# Nanobody edits at the helix and strands of Prp

A valine lay exposed on a strand of the target, offering both its backbone and its nonpolar side chain in a site otherwise rich in glutamates. That target was Prp, the bacterial ribosomal processing cysteine protease, and the binder was a nanobody.

Target sequence: MIRAEFYEKKGNLTGFKFSGHSGYAEAGEDVACAAVSSAVQLAVNILEELGCESEVSIGDNIIECICKNDGDISNRLLYVLKQHLEAILEEFPNTIKIIISEV

Starting nanobody: EVQLVESGGRLVRTGGSLRLSCAASGRVDDRWAVGWFRQAPGKEREVVAAIAEAIGLTWHADFVKGRFTISRDNAKNTVYLQMNSLKPEDTAVYYCAASEKYSRRVETYDYWGQGTQVTVSS

Computed backbone of the complex, before any changes:
């Protein structure tokens, strides 16, 4: 199961931490993992293109993105990313757990 | 310790091609960001391209789009900059740099090579 944690500060999304487990236990987790990875690539590229100063850290089955100059643009883009993951979860049930964390 | 060694810079004619290499230490793996930067005399260092291959992040600056391509050979732990359709304004010292955090900003990169000179003649 992919754990998709979005960071929120004063009502605005400011970043995310996505993590997976080793191996794929649920049907469709390999497809969901690929879709999430592609969405992250797009999200980071768009954030930077629009002037959001993002920093991306990659660990053992973890990717974390922090937008340092958060604001309306980063909030809207990260919200769209969250909605995108929700759409993936509808197609592939039980593959993603979406969490919002106050920071 | 982290070491980055650039090579391949030389004199080429306008319209020519050149490939720069950045040989990295084993601590710099495909989860690290590696970027190519350039600095012309009297100008600030600027980002040319960046890669964090483990998550498929690549990017090229607009002024080199379609002409330069960053890539990584994990077996050789080497990052390349393929430079095509070279112009006199591409003349600069080219640096590779590495960071554990991917970004397009110079100040994020902690480890730098010595640089390699590229000169594009008319």
């Amino acid at each position: 199961m992919i754990r998709a944690e979005f960071y929120e500060k004063k009502g605005n999304l400011t970043g995310f931490k996505f993590s997976g487990h080793s191996g794929y236990a649920e049907a469709g987790e390999d497809v969901a993992c690929a879709a999430v990875s592609s969405a992250v690539q797009l999200a980071v590229n768009i954030l930077e293109e629009l002037g959001c100063e993002s920093e991306v850290s990659i660990g053992d089955n973890i990717i974390e993105c922090i937008c340092k100059n958060d604001g309306d643009i980063s909030n809207r883009l990260l919200y769209v990313l969250k909605q995108h993951l929700e759409a993936i979860l509808e197609e592939f049930p039980n593959t993603i757990k979406i969490i919002i964390s106050e920071v | 310790e982290v070491q980055l060694v650039e090579s391949g810079g030389r004199l080429v004619r306008t319209g020519g091609s050149l490939r720069l290499s950045c040989a990295a230490s084993g601590r710099v793996d495909d989860r690290w960001a590696v970027g190519w930067f350039r600095q012309a005399p009297g100008k600030e260092r600027e980002v040319v391209a960046a890669i964090a291959e483990a998550i498929g992040l690549t990017w090229h600056a607009d002024f080199v789009k379609g002409r330069f391509t960053i890539s990584r050979d994990n077996a050789k732990n080497t990052v390349y900059l393929q430079m095509n359709s070279l112009k006199p304004e591409d003349t600069a010292v080219y640096y590779c740099a590495a960071s554990e955090k991917y970004s397009r900003r110079v100040e994020t990169y902690d480890y730098w090579g010595q640089g390699t000179q590229v000169t594009v003649s008319s």

Every structure and every effect on binding described here came from computation, and none was measured in an experiment. Residues are numbered sequentially along each chain, not by an antibody scheme.

In the starting model, binder Tyr102 in CDR3 paired its backbone with that of the valine, target Val56. Its neighbours Lys101 and Arg105 formed salt bridges with target Glu55, and Arg104 with target Glu49. In CDR2, Ile55 rested against target Ile58 and Ile63, while Leu57 lay on Gln41 and Val44 of the target's helix. Each trial edited the reference, meaning the best design so far.

## Trial 1: threonine 108 to histidine

Changing threonine 108 to histidine in CDR3 was predicted to impair binding severely. The threonine had only grazed target Glu55, yet the variant could not be placed reliably on the target. So faint a contact did not explain the loss, and the starting design remained the reference.

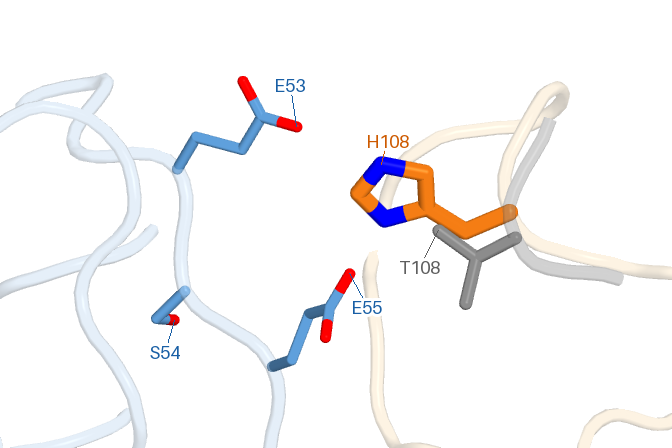
Threonine 108 to histidine, with the old side chain in gray, the new one in orange, and target Glu53, Ser54 and Glu55 in blue. These views use one predicted model apiece and draw its polar contacts as dashes; the text counts only contacts that most of the models share.

## Trial 2: isoleucine 55 to phenylalanine

With isoleucine 55 changed to phenylalanine in CDR2, the modelled interaction got far weaker. The isoleucine had nestled against target Ile58 and Ile63, with a backbone hydrogen bond to target Gln41. No dependable binding arrangement emerged for phenylalanine, whose broad, rigid ring may have been too bulky for the space between helix and strands. The edit was dropped.

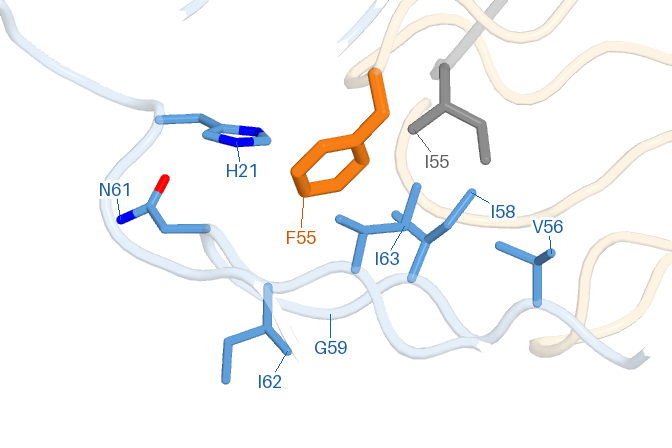
Isoleucine 55 to phenylalanine, among target residues including Val56, Ile58 and Ile63.

## Trial 3: lysine 101 to isoleucine

The CDR3 edit of lysine 101 to isoleucine was expected to enhance affinity. Lysine had both leaned on target Glu55 and formed a salt bridge with it, whereas isoleucine kept only the packing. Elsewhere, binder Lys65 gained a salt bridge with target Glu49, and binder Arg104 came against target Gly51.

An exposed salt bridge often contributes little, because water solvates both charges well. The benefit may have come from a branched side chain steadying the loop, or from the contacts gained nearby. This variant became the reference.

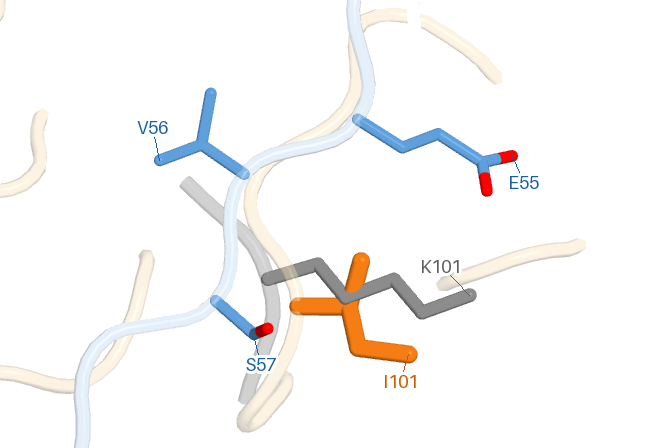
Lysine 101 to isoleucine, beside target Glu55, Val56 and Ser57.

## Trial 4: alanine 52 to leucine

Changing alanine 52 to leucine in CDR2 was predicted to improve binding. Alanine had scarcely reached target Ile58, while leucine lay against both Val56 and Ile58 on that strand. Binder Ile55 also gained contact with target Val44, and binder Arg104 with target Glu53. The longer side chain probably covered nonpolar surface that a methyl group had left open. Leu52 was carried forward alongside Ile101 in the new reference.

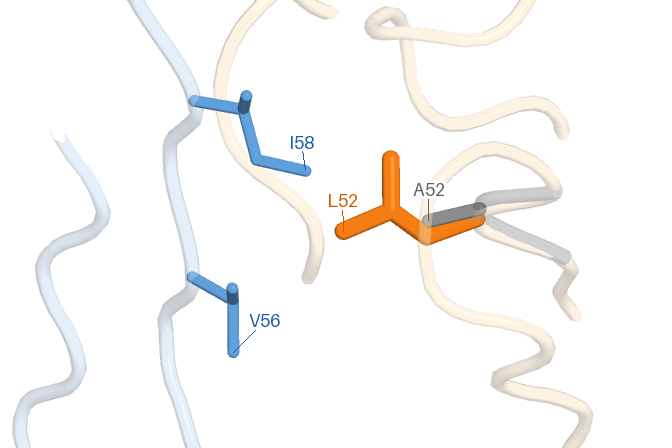
Alanine 52 to leucine, with target Val56 and Ile58.

## Trial 5: arginine 104 to tyrosine

A large drop in affinity was expected from changing arginine 104 to tyrosine in CDR3. In the reference, the arginine now formed a salt bridge with target Glu48, donated a hydrogen bond to that residue's backbone, and lay along target Glu53. The tyrosine variant gave no trustworthy model of the complex. A neutral ring was plausibly a poor substitute for a flexible cation among these acids, and Arg104 stayed.

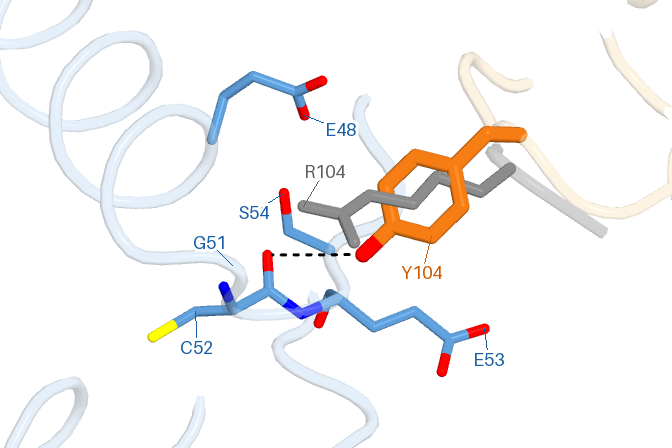
Arginine 104 to tyrosine, near target Glu48 and the stretch from Gly51 to Ser54.

## Trial 6: tyrosine 102 to glutamate

The modelled interaction got much weaker when tyrosine 102 in CDR3 was changed to glutamate. Besides its backbone pairing with target Val56, the reference tyrosine pressed against target Val56 and Glu48 and hydrogen bonded to the latter. The variant could not be positioned with confidence and was discarded. Loss of the ring was a likely cause, perhaps compounded by a negative charge beside target Glu48.

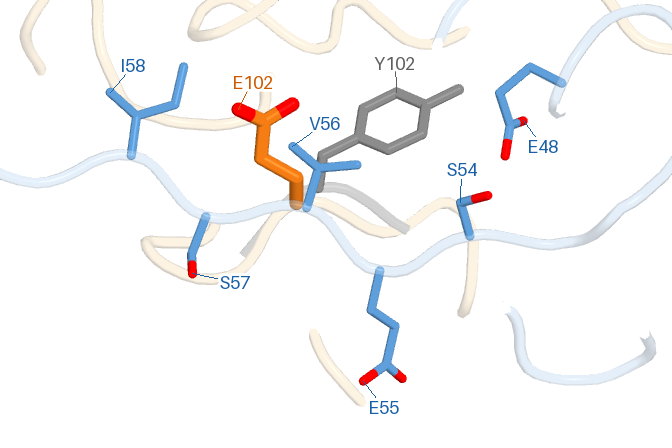
Tyrosine 102 to glutamate, overlaid on the reference pose near target Glu48, Glu55 and Val56.

## Trial 7: tyrosine 102 to alanine

Trimming tyrosine 102 to alanine was predicted to impair binding greatly. Alanine could in principle still pair its backbone with target Val56, but a methyl group could hardly span target Glu48 and Val56 as the ring had. No reliable pose was found, which suggested that the side chain mattered even when no charge was introduced. The reference was unchanged.

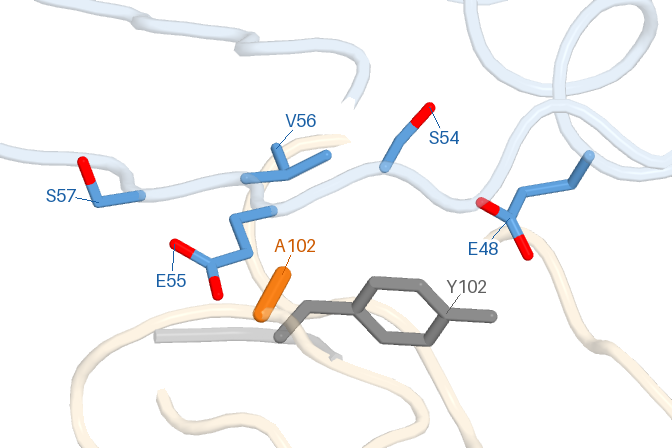
Tyrosine 102 to alanine, superimposed on the reference pose with target Glu48 and Ser54 through Ser57.

## Trial 8: isoleucine 55 to tyrosine

Changing isoleucine 55 to tyrosine was expected to reduce affinity sharply. The reference isoleucine touched target Gln41 and Val44 on the helix and Ile58 and Ile63 on the strands. Tyrosine kept all these partners and added target Val40, so the contacts alone did not explain the result. As with phenylalanine, an aromatic ring may have crowded the site, since touching more surface need not mean fitting better. Ile55 was retained.

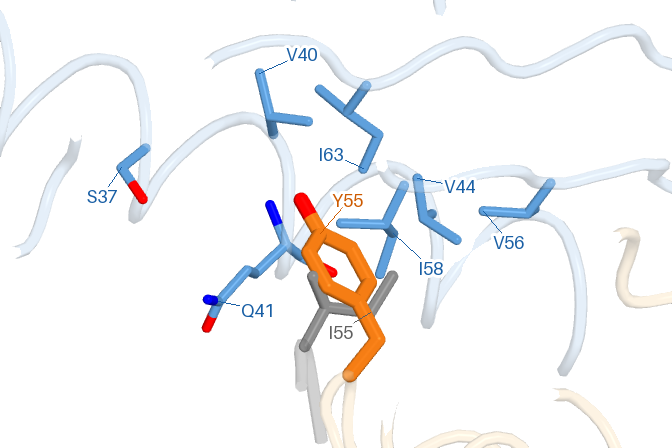
Isoleucine 55 to tyrosine, among target residues including Val40, Gln41, Val44, Ile58 and Ile63.

## Trial 9: tyrosine 102 to arginine

The edit of tyrosine 102 to arginine made the modelled interaction far weaker. Although arginine could in principle pair with target Glu48, the variant had no convincing placement in which to show such a bridge. Complementary charge apparently could not replace a ring seated against target Glu48 and Val56, and the edit was not kept.

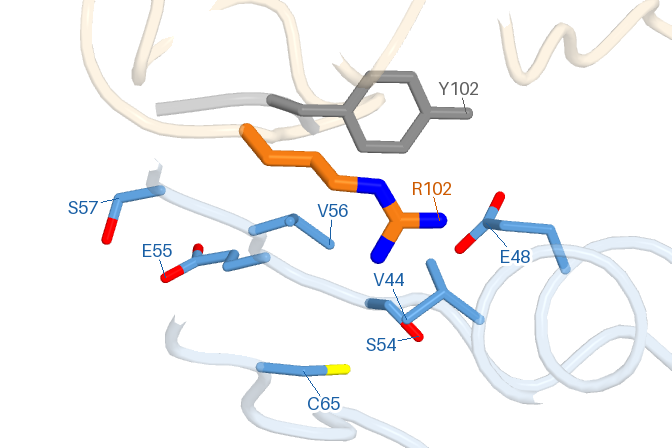
Tyrosine 102 to arginine, laid onto the reference pose near target Val44, Glu48 and Val56.

## Trial 10: tyrosine 102 to phenylalanine

Changing tyrosine 102 to phenylalanine was predicted to leave binding about the same. Phenylalanine lost the hydrogen bond to target Glu48 but preserved the packing against target Glu48 and Val56, as well as the backbone pairing. Binder Ser103 gained packing and a hydrogen bond with target Glu55, and binder Ile55 a backbone hydrogen bond to target Asn45.

The six-membered ring therefore seemed to matter more than its hydroxyl, although the new contacts may have offset a small loss. Without a clear gain, the reference kept tyrosine.

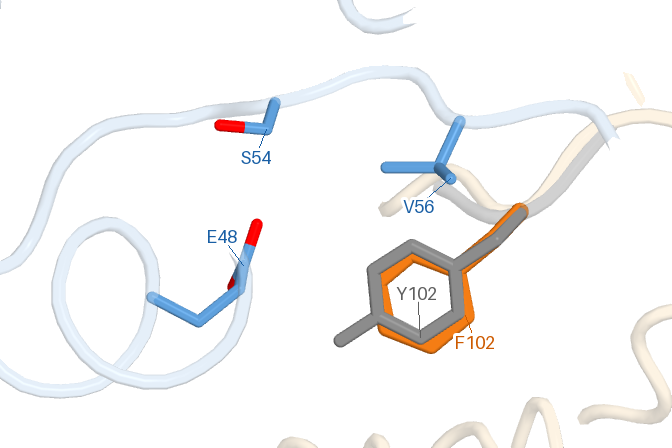
Tyrosine 102 to phenylalanine, with target Glu48, Ser54 and Val56.

## Trial 11: arginine 104 to asparagine

Shortening arginine 104 to asparagine was expected to reduce affinity greatly. Asparagine only brushed target Glu48, without the arginine's salt bridge, hydrogen bond or packing. In CDR2, Ile55 lost its packing against target Gln41 and Val44, and Leu57 against target Glu48.

Binder Arg105 picked up contacts with target Glu53 and Glu55, and binder Ile55 a backbone hydrogen bond to target Gln41, but these did not compensate. A short, neutral side chain seemed unable to hold the nanobody against the helix, and the variant was set aside.

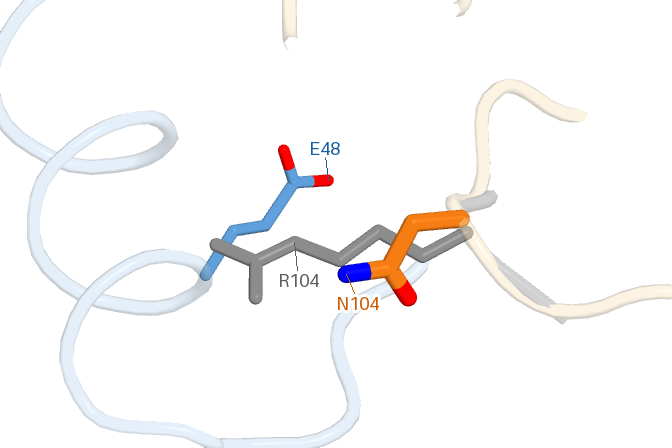
Arginine 104 to asparagine beside target Glu48, with the reference binder laid onto the variant's pose.

## Trial 12: isoleucine 55 to valine

The modelled interaction held roughly steady when isoleucine 55 was changed to valine. Valine still met target Gln41, Val44 and Ile58 and gained a backbone hydrogen bond to target Asn45, but no longer reached target Ile63. Binder Arg104 also came away from target Glu53. The site evidently tolerated a slightly smaller branched residue, though Ile55 stayed in the reference.

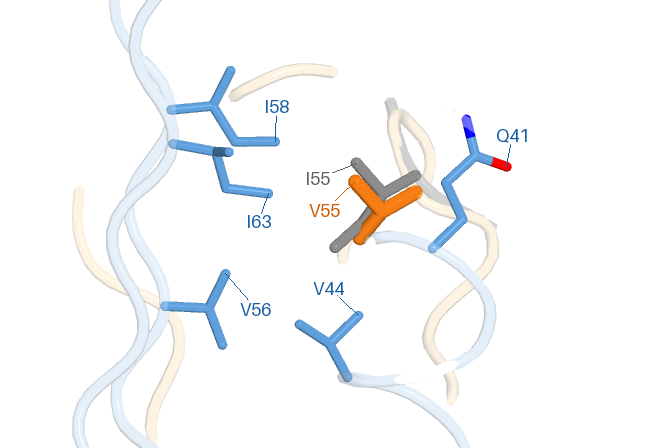
Isoleucine 55 to valine, with target Gln41, Val44, Val56, Ile58 and Ile63.

## Trial 13: leucine 57 to arginine

Changing leucine 57 to arginine in CDR2 was predicted to impair binding. Leucine had covered Val44, Asn45 and Glu48 along the target's helix. Arginine retained only target Glu48, adding a salt bridge to it. Meanwhile, binder Ile55 lost target Ile58 and Ile63, and binder Arg104 lost target Glu53. The charge pair apparently did not repay the lost packing, so leucine remained.

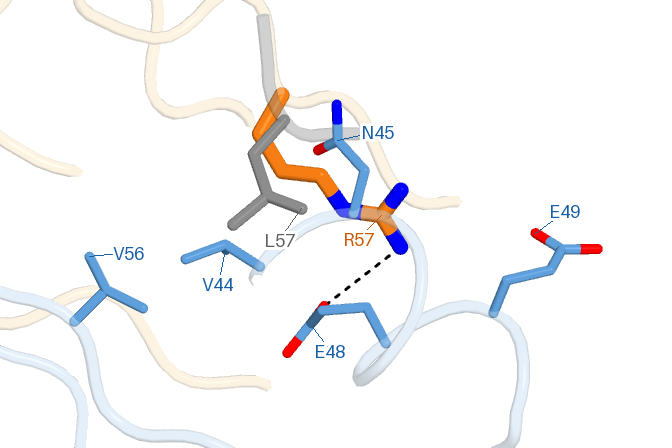
Leucine 57 to arginine, beside target Val44, Asn45, Glu48, Glu49 and Val56.

## Trial 14: alanine 54 to asparagine

Little change in affinity was expected from the CDR2 edit of alanine 54 to asparagine. Alanine had made only glancing contact with target Gln41 and Ile58. Asparagine settled against that isoleucine, and binder Ile55 gained a backbone hydrogen bond to target Asn45. These additions may have been too peripheral to matter, and the edit was not carried forward.

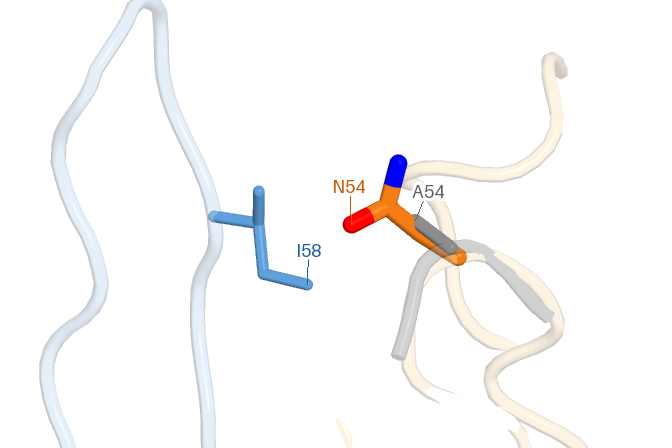
Alanine 54 to asparagine, next to target Ile58.

## Trial 15: tyrosine 102 to histidine

Changing tyrosine 102 to histidine was predicted to impair binding heavily. The variant yielded no reliable complex and was dropped. Histidine is aromatic, but its ring is smaller and more polar than that of tyrosine or phenylalanine. The surface formed by target Glu48 and Val56 thus appeared to favor a larger, more hydrophobic ring.

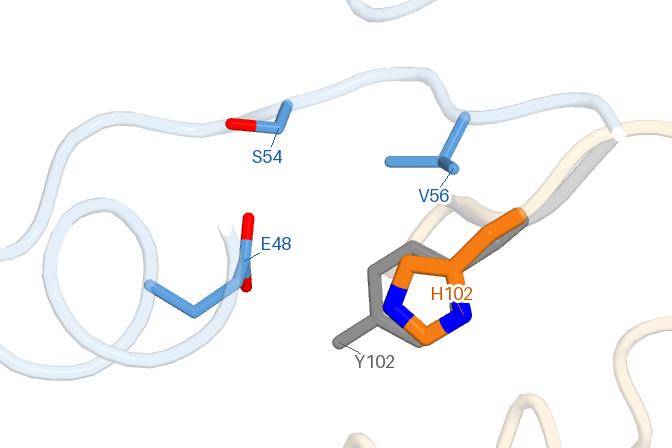
Tyrosine 102 to histidine, overlaid on the reference pose with target Glu48, Ser54 and Val56.

## Trial 16: isoleucine 55 to glutamine

With isoleucine 55 changed to glutamine, predicted affinity stayed about level. Glutamine gave up target Ile58 and Ile63 but still lay against target Gln41 and Val44, and it formed hydrogen bonds with target Gln41 and Asn45. Binder Arg104 lost its contact with target Glu53.

Polar bonds to the helix seemed to replace packing against the strands. Together with valine and the aromatic variants, this suggested that size and shape counted for more here than hydrophobicity. The reference did not change.

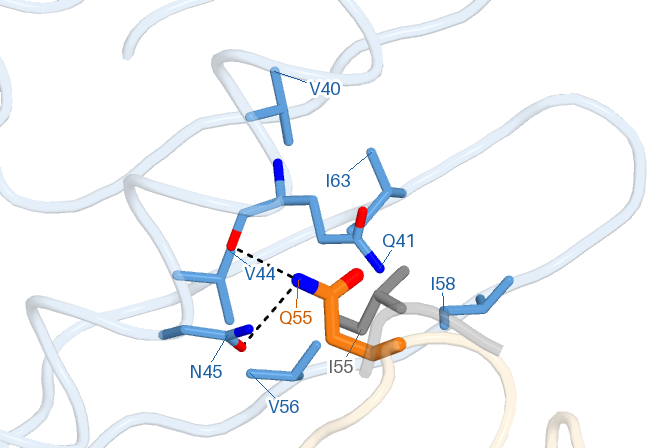
Isoleucine 55 to glutamine, among target residues including Gln41, Val44, Asn45 and Ile58.

## Trial 17: glutamate 100 to lysine

Reversing a CDR3 charge, from glutamate 100 to lysine, left the modelled interaction about as strong. Both side chains merely skimmed target Val56 and Ser57, with lysine also just reaching target Ile58. Binder Ile55 gained a backbone hydrogen bond to target Asn45, while binder Arg105 came near the like charge of target Lys68. Position 100 seemed too loosely engaged for its charge to matter, and glutamate stayed.

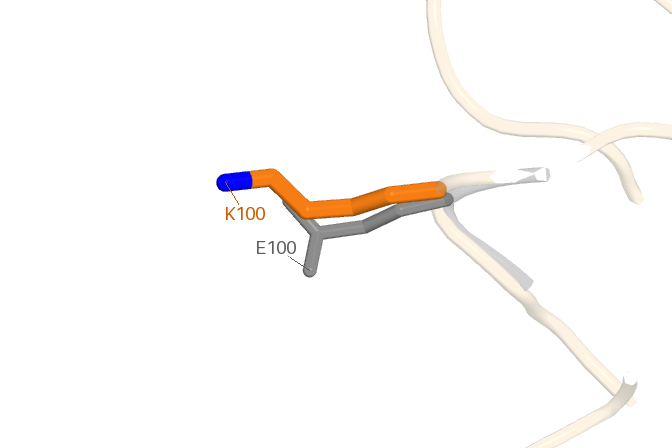
Glutamate 100 to lysine, with no target residue close enough to be drawn.

## Trial 18: arginine 104 to lysine

Changing arginine 104 to lysine was expected to preserve affinity. Lysine maintained the salt bridge with target Glu48, while the hydrogen bond to the target's backbone moved from Glu48 to Cys52. Binder Arg105 gained a salt bridge with target Glu55. A long, positively charged side chain appeared sufficient, but it offered no clear advantage and the reference kept arginine.

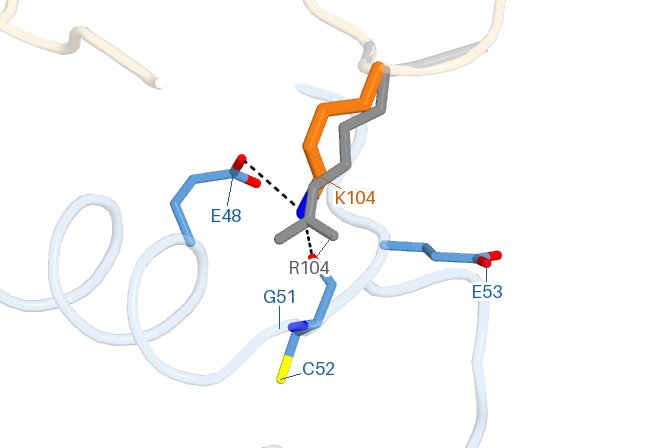
Arginine 104 to lysine, with target Glu48, Gly51, Cys52 and Glu53.

## Trial 19: arginine 104 to histidine

The modelled interaction got weaker on changing arginine 104 to histidine. Histidine hydrogen bonded to target Glu48 but lacked the salt bridge and the packing against target Glu53. Binder Arg105 again bridged to target Glu55. Being shorter and mostly neutral, histidine probably replaced only part of arginine's role, although its hydrogen bond may explain why it fared less badly than asparagine or tyrosine. The edit was not kept.

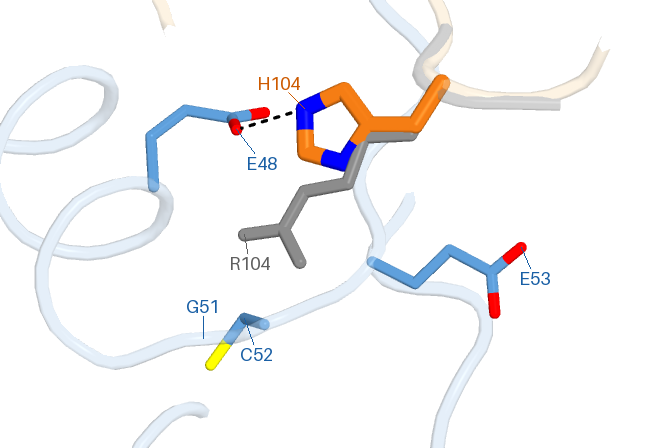
Arginine 104 to histidine, near target Glu48, Gly51, Cys52 and Glu53.

## The resulting design

The best design overall came from trial 4 and combined lysine 101 to isoleucine with alanine 52 to leucine. It was predicted to bind far better than the starting nanobody, although its interface was modelled with only moderate confidence.

Final nanobody: EVQLVESGGRLVRTGGSLRLSCAASGRVDDRWAVGWFRQAPGKEREVVAAILEAIGLTWHADFVKGRFTISRDNAKNTVYLQMNSLKPEDTAVYYCAASEIYSRRVETYDYWGQGTQVTVSS

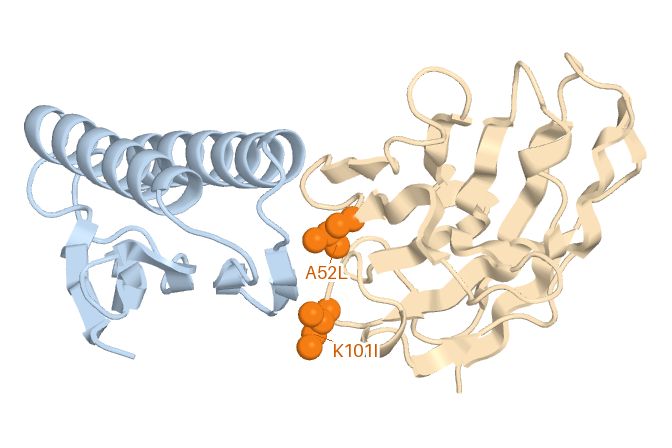
The whole final complex, with the target in pale blue, the binder in pale orange, and the edited side chains Leu52 and Ile101 as orange spheres.

## What this target wants from a binder

In CDR3, the predictions favored tyrosine or phenylalanine at position 102, with the ring against target Glu48 and Val56 and the backbone paired to the strand. At 104 they favored arginine or lysine, long enough to bring a positive charge to target Glu48. At 101, isoleucine was preferred to lysine despite the neighbouring target Glu55.

In CDR2, the predictions favored leucine at 52 to cover target Val56 and Ile58, and leucine at 57 to lie along the helix. Position 55 suited a medium-sized, nonaromatic residue such as isoleucine, valine or glutamine. Binder positions 54 and 100 were indifferent to the edits tried, while Arg31 in CDR1, which contacted target Ile58 and Asp60, went untested.

The models argued against aromatic rings at binder position 55, losing the six-membered ring at 102, neutral residues at 104 and, for unclear reasons, histidine at 108. They also disfavored trading packing for positive charge at 57 or 102. Acidic as the site was, the predictions favored well-fitted nonpolar side chains across its helix and strands, with a cation at binder position 104.